Biochemist: The target is a VOC domain-containing protein, possibly just one domain of it. The site mixes exposed strands and loops, with acidic side chains beside aromatic ones. How does a binder cover the greasy parts while satisfying the polar groups that it takes away from water?

The target sequence is: MNLNQLDIIVSNVPQVCADLEHILDKKADYADDGFAQFTIGSHCLMLSQNHLVPLENFQSGIIIHIEVEDVDQNYKRLNELGIKVLHGPTVTDWGTESLLVQGPAGLVLDFYRMK

The starting design, a 94-residue minibinder, is: NNLEAALEAVSPAGGEARSRIDGDEAEAEFEIDGYELELEARERDDGSLRVRIEAPDIGLELNINVLPSAAPDLRDVVRKRLRNHVAQLELAAQ

Here is the predicted structure of the unmutated complex.
């Protein structure tokens, strides 16, 4: 059993996709008007306008933790893009450096590194 | 090439599909879950694909940008989009 895909229901896939491309510094693998996906390591982050069942659009309450090589370099880049920093960069008591930023559609992204 | 990877991805193993490649363009007819689909694709200079998928019987039309690394997965993505489309038609009919 593998948890390898996360599908976020949003009303404006092209706009959320474009915002994520900037924040992740990465192009979507696949994109159309109602669906997009990003491969991040061994996992897939997907955006969907519609689904097999009726669901409300995503609002909040998810943090996506993305391990990166250089948290401070990502901080500089994201600041220059005008992305809202929610917390950090800071070193935690348990030995990580962490940077939380506001993503599109209520997503929160944590760019982190093990120290 | 990336057009060949996309055509191979949409063709079921051991199934019959009709496809053609002519330069940087391709066409195919194939089936997913009992629905007939048509594909038109063009490979861009950077290797990415512009892909149009149609299932006229159910009014599905997809206009897709696909990175070369994702071309082998195209069938699975199209199946996902097809299933979501059919589910929306069924909900609308209720």
């Amino acid at each position: 059993m593998n948890l390898n895909q996360l599908d976020i229901i949003v009303s404006n896939v092209p706009q959320v996709c474009a915002d994520l491309e900037h924040i992740l510094d990465k192009k979507a693998d696949y994109a159309d008007d109602g669906f997009a996906q990003f491969t991040i390591g061994s996992h897939c982050l997907m955006l969907s306008q519609n689904h097999l069942v009726p669901l409300e659009n995503f609002q909040s309450g998810i943090i996506i933790h993305i391990e990166v090589e250089d948290v401070d370099q990502n901080y500089k880049r994201l600041n220059e893009l005008g992305i809202k920093v929610l917390h950090g960069p800071t070193v935690t008591d348990w030995g990580t450096e962490s940077l939380l930023v506001q993503g599109p559609a209520g997503l929160v992204l944590d760019f982190y590194r093990m120290k | 090439n990336n057009l060949e990877a996309a055509l191979e991805a949409v063709s079921p193993a051991g199934g019959e599909a009709r496809s053609r490649i002519d330069g940087d363009e391709a066409e195919a007819e194939f089936e997913i879950d009992g629905y007939e689909l048509e594909l038109e694709a063009r490979e861009r200079d950077d290797g990415s694909l512009r892909v149009r998928i149609e299932a006229p019987d159910i009014g599905l039309e997809l206009n897709i940008n696909v990175l070369p690394s994702a071309a082998p997965d195209l069938r699975d993505v199209v199946r996902k989009r097809l299933r979501n489309h059919v589910a929306q038609l069924e909900l609308a009919a209720q």

Structural biologist: It begins by pairing its fifth strand with the target's backbone and laying the following loop and its second helix across the neighboring side chains. All structures and binding effects here are model predictions, and experiments might show something different. Each round is compared with the incumbent, the best design up to that point.

Biochemist: What does L67V do, in the binder's loop just after that strand?

Structural biologist: It ranks lower, so the starting design stays. Leucine lies against target K27, A28 and D29. Valine keeps the backbone hydrogen bond and contact with D29 but loses the other two residues, probably because it is too short to reach them.

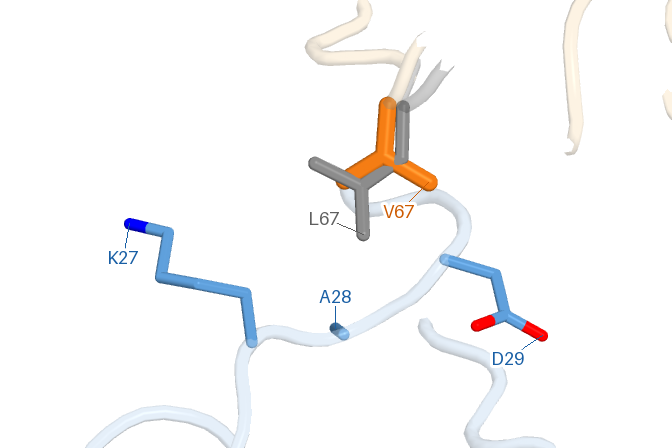
Binder replacement L67V beside target K27, A28 and D29, with the old side chain gray, the new one orange and target residues blue. Dashes in these pictures mark polar contacts in a single prediction; the text follows the consensus of the predictions, so the two can differ.

Biochemist: How about I64V in the strand together with Q88A in the helix?

Structural biologist: The pair ranks lower and is dropped. Valine still touches target Y30, as isoleucine does. Alanine gives up glutamine's hydrogen bond to the backbone of target H51 and only grazes N50, while binder R81 loses contact with target G34. The helix shows the clearer losses, but this round cannot separate the replacements.

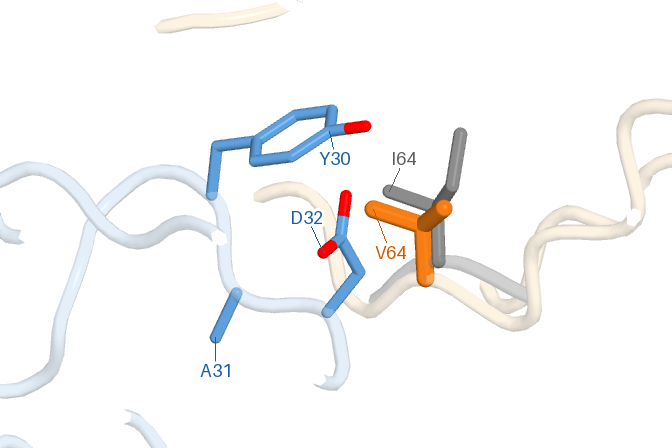
Binder replacement I64V with target Y30, A31 and D32.

Biochemist: And N63S in the strand with R81K in the helix?

Structural biologist: That ranks far lower and is discarded. In the incumbent, N63 just brushes target A31 and D32, whereas R81 forms a salt bridge with D32 and rests against G34 and F35. The variant has no reliable predicted placement. Lysine keeps the charge but lacks arginine's broad, flat guanidinium group, which may matter, although N63S could contribute too.

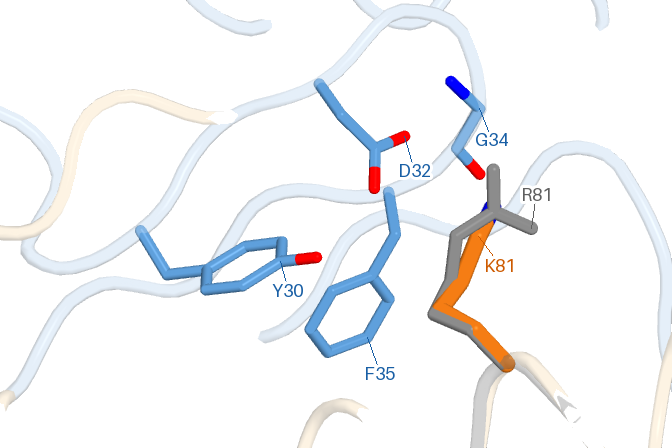
Binder replacement R81K, laid onto the earlier design's pose, with target Y30, D32, G34 and F35.

Biochemist: Next is N65S in the strand, with L91W far along the helix.

Structural biologist: This ranks higher, and both replacements enter the incumbent. Serine keeps asparagine's backbone hydrogen bond with target A31. Leucine 91 has no consistent contact, but tryptophan reaches target P54. An aromatic face against a proline ring is often favorable and could explain the gain, though neither replacement is tested alone.

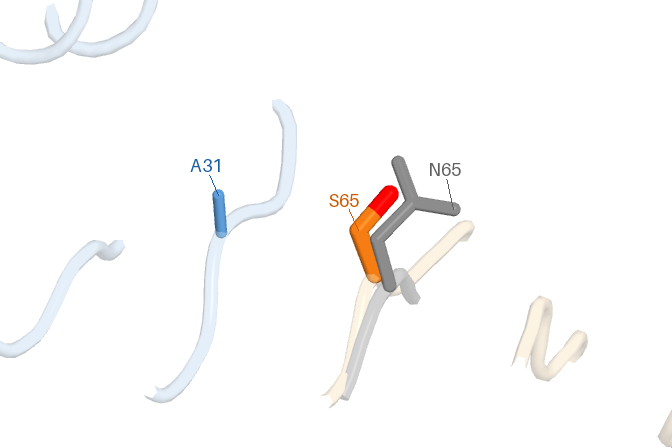
Binder replacement N65S with target A31.

Biochemist: What happens with I64F and R81S?

Structural biologist: The design ranks far lower, and the incumbent stands. Before the change, I64 touches target Y30, and R81 bridges to target D32 and, in this model, D33, while contacting G34 and F35. Afterward the binder cannot be placed with confidence. Serine removes charge and reach, and phenylalanine may crowd the strand, so either could be responsible.

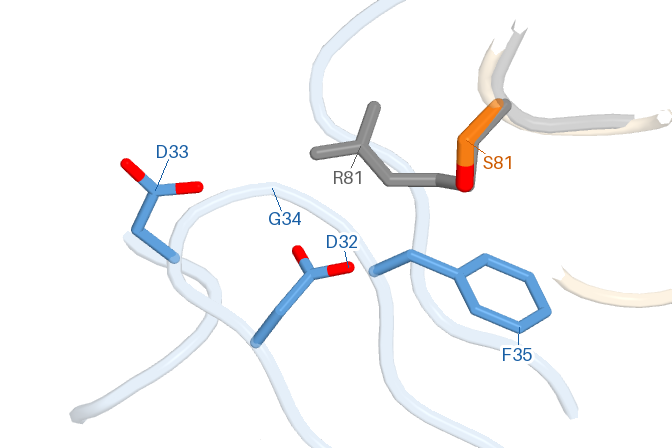
Binder replacement R81S, laid onto the earlier design's pose, with target D32, D33, G34 and F35.

Biochemist: What about I64L alone?

Structural biologist: It is predicted to destabilize the complex, so isoleucine stays. The side chain's contact moves from target Y30 to D32. Leucine has the same size but branches farther from the backbone, and trading an aromatic neighbor for an acidic one is probably a poor bargain for a hydrocarbon.

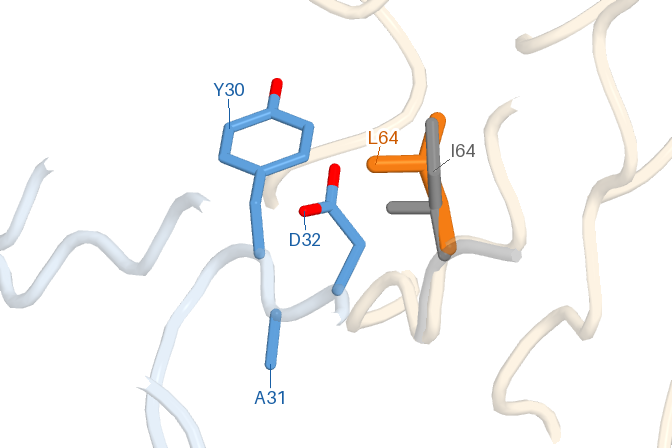
Binder replacement I64L with target Y30, A31 and D32.

Biochemist: Then comes N84Q, in the helix.

Structural biologist: That ranks higher and is carried forward. Asparagine hydrogen-bonds to the backbone of target N50 and touches N50 and H51. Glutamine keeps the N50 interactions and adds a hydrogen bond to target S48, presumably thanks to its extra methylene. That seems to outweigh losing its own H51 contact and binder Q88's hydrogen bond to the H51 backbone.

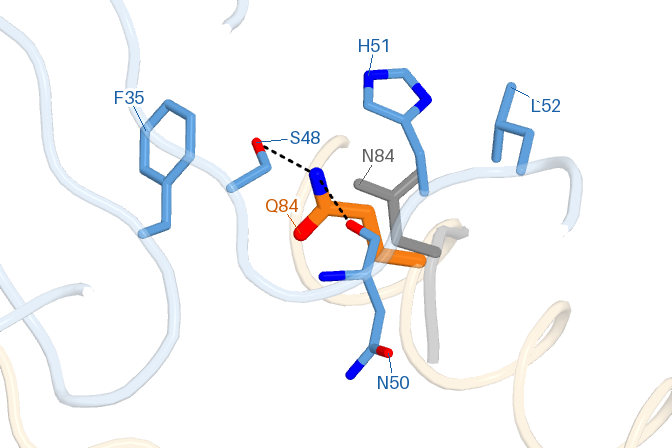
Binder replacement N84Q with target F35, S48, N50, H51 and L52.

Biochemist: How does A70N fare in the loop?

Structural biologist: It ranks lower and is not kept. Both side chains touch target D29, so the contacts do not explain the result. The larger amide may lose water without finding a hydrogen-bond partner.

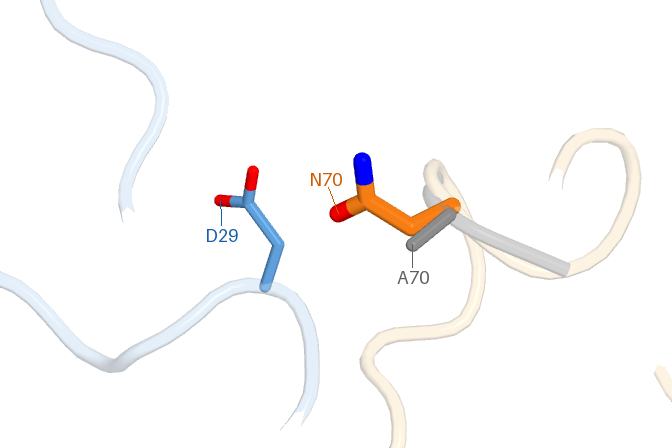
Binder replacement A70N with target D29.

Biochemist: And I64V, this time by itself?

Structural biologist: It ranks about level, and the incumbent keeps isoleucine. Valine preserves the contact with target Y30. Both residues branch at the beta carbon, unlike leucine, so shape may count for more than one methyl group. This also points toward Q88A as the cost in the earlier pair, although the background has since changed.

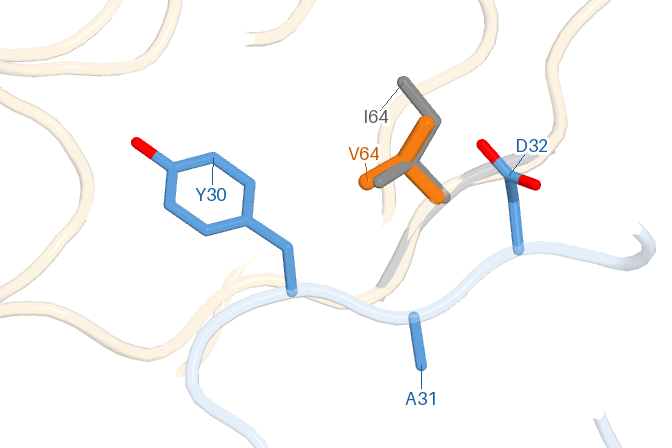
Binder replacement I64V with target Y30, A31 and D32.

Biochemist: What of L67F in the loop with R83M in the helix?

Structural biologist: Together they rank lower, and neither is retained. Phenylalanine keeps target K27 and D29, including the backbone bond, but loses A28. Position 83 hardly meets target L52 with either side chain. The backbone at binder A70 and D73 gains hydrogen bonds to target Y30, and A70 settles against that residue, yet these gains evidently do not compensate.

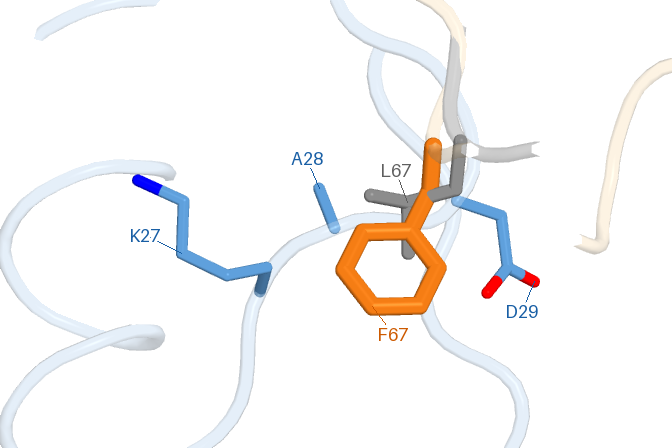
Binder replacement L67F with target K27, A28 and D29.

Biochemist: Now A87N, in the helix?

Structural biologist: The replacement is predicted to destabilize the complex, so alanine remains. Either residue contacts target L52, but a leucine offers an amide nothing to bond with, and asparagine suits a helix less well. Binder K80 also loses a hydrogen bond that it makes to target H51 in the incumbent. Any of these could contribute.

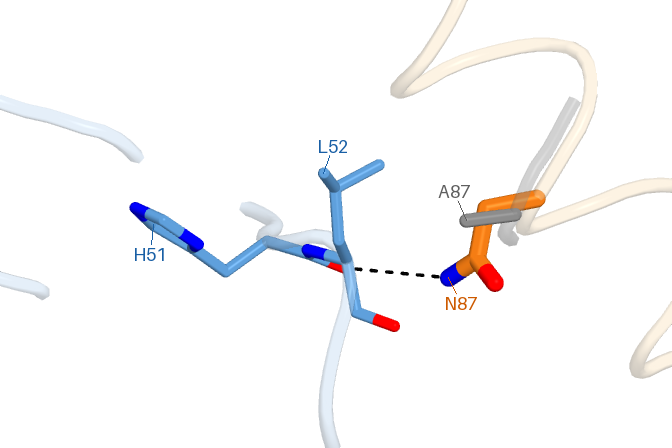
Binder replacement A87N with target H51 and L52.

Biochemist: What does R81A do alone?

Structural biologist: It ranks far lower and is rejected. Arginine supplies the salt bridge to target D32 and contacts with G34 and F35; with alanine, no dependable binding arrangement emerges. This isolates position 81, and suggests that losing arginine could by itself account for the earlier pairs containing lysine or serine there.

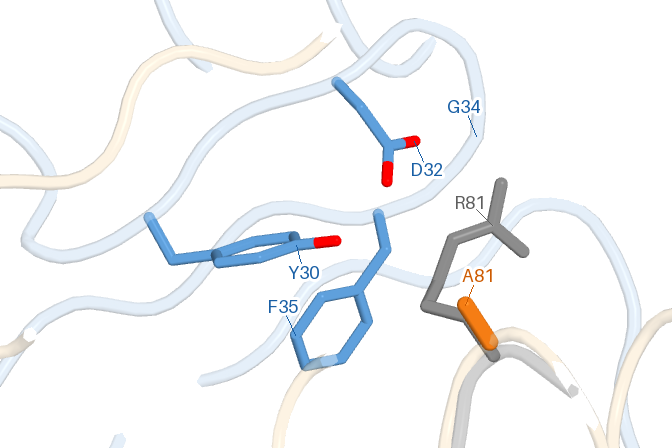
Binder replacement R81A, laid onto the earlier design's pose, with target Y30, D32, G34 and F35.

Biochemist: And L67Y?

Structural biologist: Tyrosine ranks lower, leaving leucine in place. Like phenylalanine, it keeps target K27 and the D29 interactions but misses A28. Every alternative tried here loses A28, which suggests that leucine's length and branching fit this patch better than a shorter chain or a flat ring.

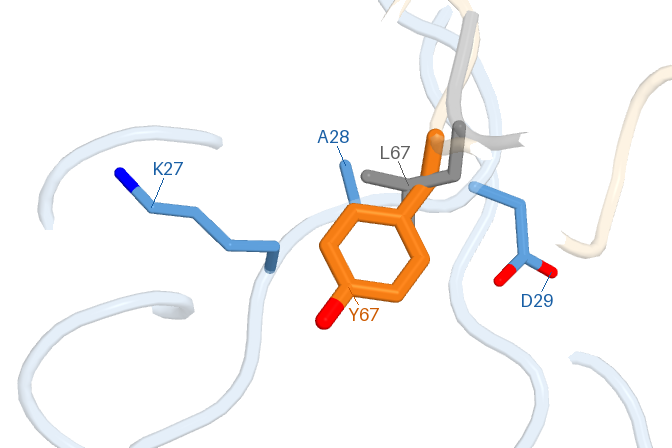
Binder replacement L67Y with target K27, A28 and D29.

Biochemist: How about I64W together with Q84H?

Structural biologist: That combination ranks far lower and is set aside. The incumbent has I64 against target Y30 and Q84 bonded to target S48 and the N50 backbone, while the variant's position is too uncertain to read contacts from. Tryptophan may be too bulky, or histidine unable to match glutamine's bonds; the round cannot tell us which.

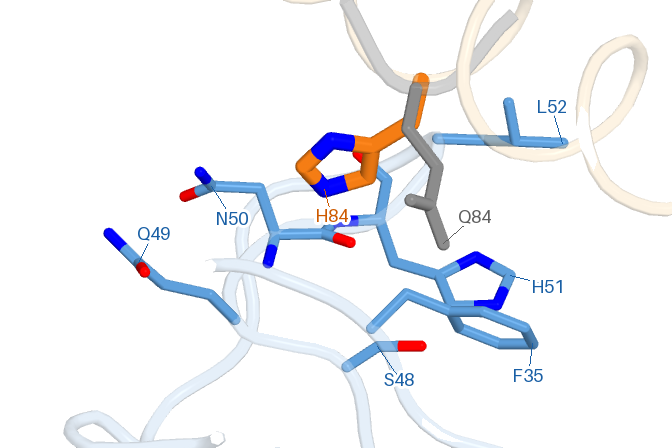
Binder replacement Q84H, laid onto the earlier design's pose, with target F35, S48, Q49, N50, H51 and L52.

Biochemist: What comes of D73G, in the loop leading into the helix?

Structural biologist: It is predicted to stabilize the complex and joins the incumbent. Aspartate makes no lasting contact. With glycine, the backbone at binder positions 73 and 70 hydrogen-bonds to target Y30, and A70 nestles against it, while binder L74 loses its Y30 contact. Glycine may let the loop adopt this shape more easily, though the same bonds appear with aspartate in the L67F and R83M variant. Removing a negative charge near an acidic surface could also help.

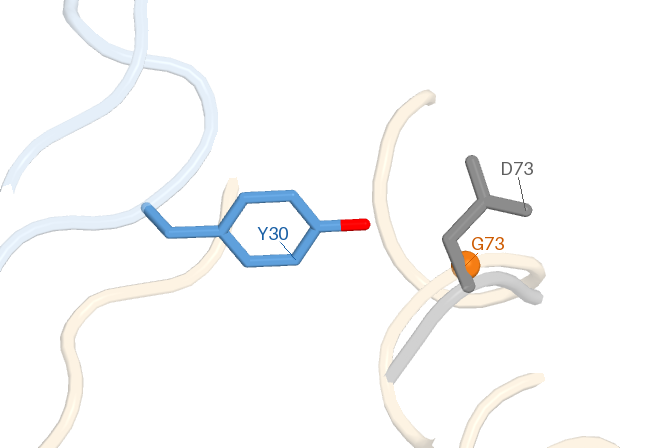
Binder replacement D73G with target Y30.

Biochemist: With that loop, what does A70L do?

Structural biologist: It ranks far lower, so alanine stays. Leucine still touches target D29 and Y30, but the backbone hydrogen bonds from binder positions 70 and 73 to Y30 disappear, as does binder K80's contact with target M46. Binder L74 returns to Y30, and R81 gains packing against target D32. The bulk probably pushes the loop out of position; with the asparagine result, that suggests little room here.

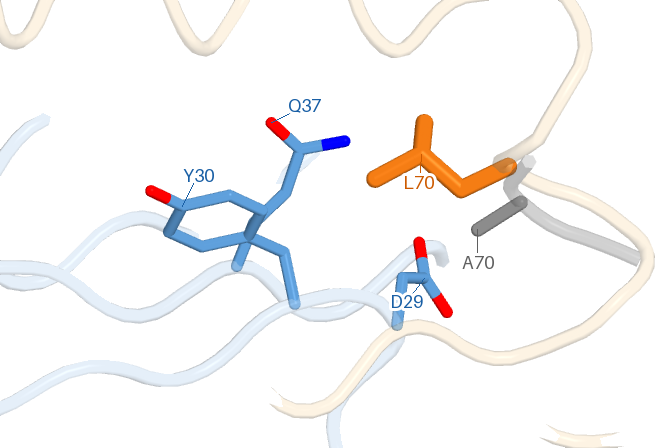
Binder replacement A70L with target D29, Y30 and Q37.

Biochemist: And G73Q combined with R81Q?

Structural biologist: The pair ranks far lower and is not adopted. In the incumbent, G73 bonds to target Y30 and R81 engages target D32, G34 and F35, but the variant yields no trustworthy complex. Neutral glutamine cannot form the salt bridge. Given R81A, that may be enough, so the effect of G73Q remains unknown.

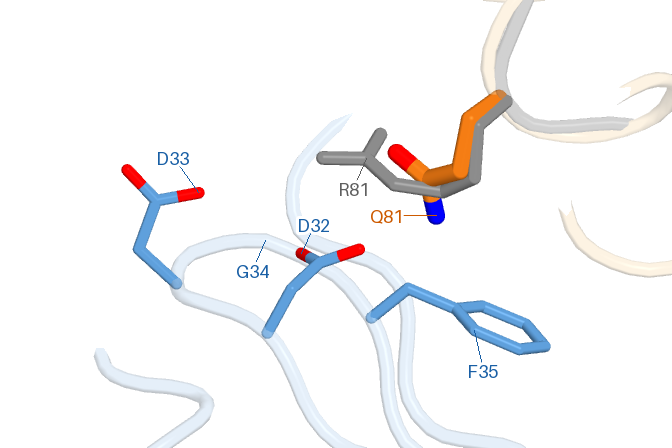
Binder replacement R81Q, laid onto the earlier design's pose, with target D32, D33, G34 and F35.

Biochemist: Which design comes out best overall?

Structural biologist: The one carrying N65S, D73G, N84Q and L91W. It ranks far higher than the start, and its interface is predicted with confidence.

Its sequence is: NNLEAALEAVSPAGGEARSRIDGDEAEAEFEIDGYELELEARERDDGSLRVRIEAPDIGLELNISVLPSAAPGLRDVVRKRLRQHVAQLEWAAQ

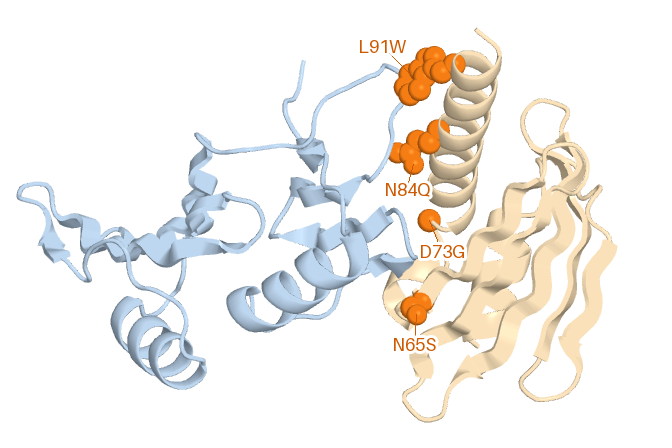
The whole final complex, with the target pale blue, the binder pale orange and side chains that differ from the start as orange spheres.

Biochemist: So what does this target want from a binder?

Structural biologist: The predictions favor backbone pairing from binder positions 65 and 67 to target A31 and D29, with nonpolar side chains at binder 64, 66 and 77 around target Y30. Position 64 does best with isoleucine or valine, and 67 with leucine, which spans target K27 to D29. Alanine at 70 and glycine at 73 suit a loop whose backbone bonds to Y30.

Along the helix, they favor arginine at 81 for target D32, G34 and F35; every variant lacking it ranks far lower. Binder K80 pairs with target D7, though it is never varied. Glutamine at 84 reaches target S48 and N50, alanine at 87 meets L52, and glutamine at 88 lies against N50. Tryptophan at 91 covers target V53 and P54, with its benefit seen only alongside N65S.

They argue against replacing R81, enlarging position 70, putting valine or an aromatic ring at 67, using leucine at 64, or setting an amide at 87 against the target's leucine.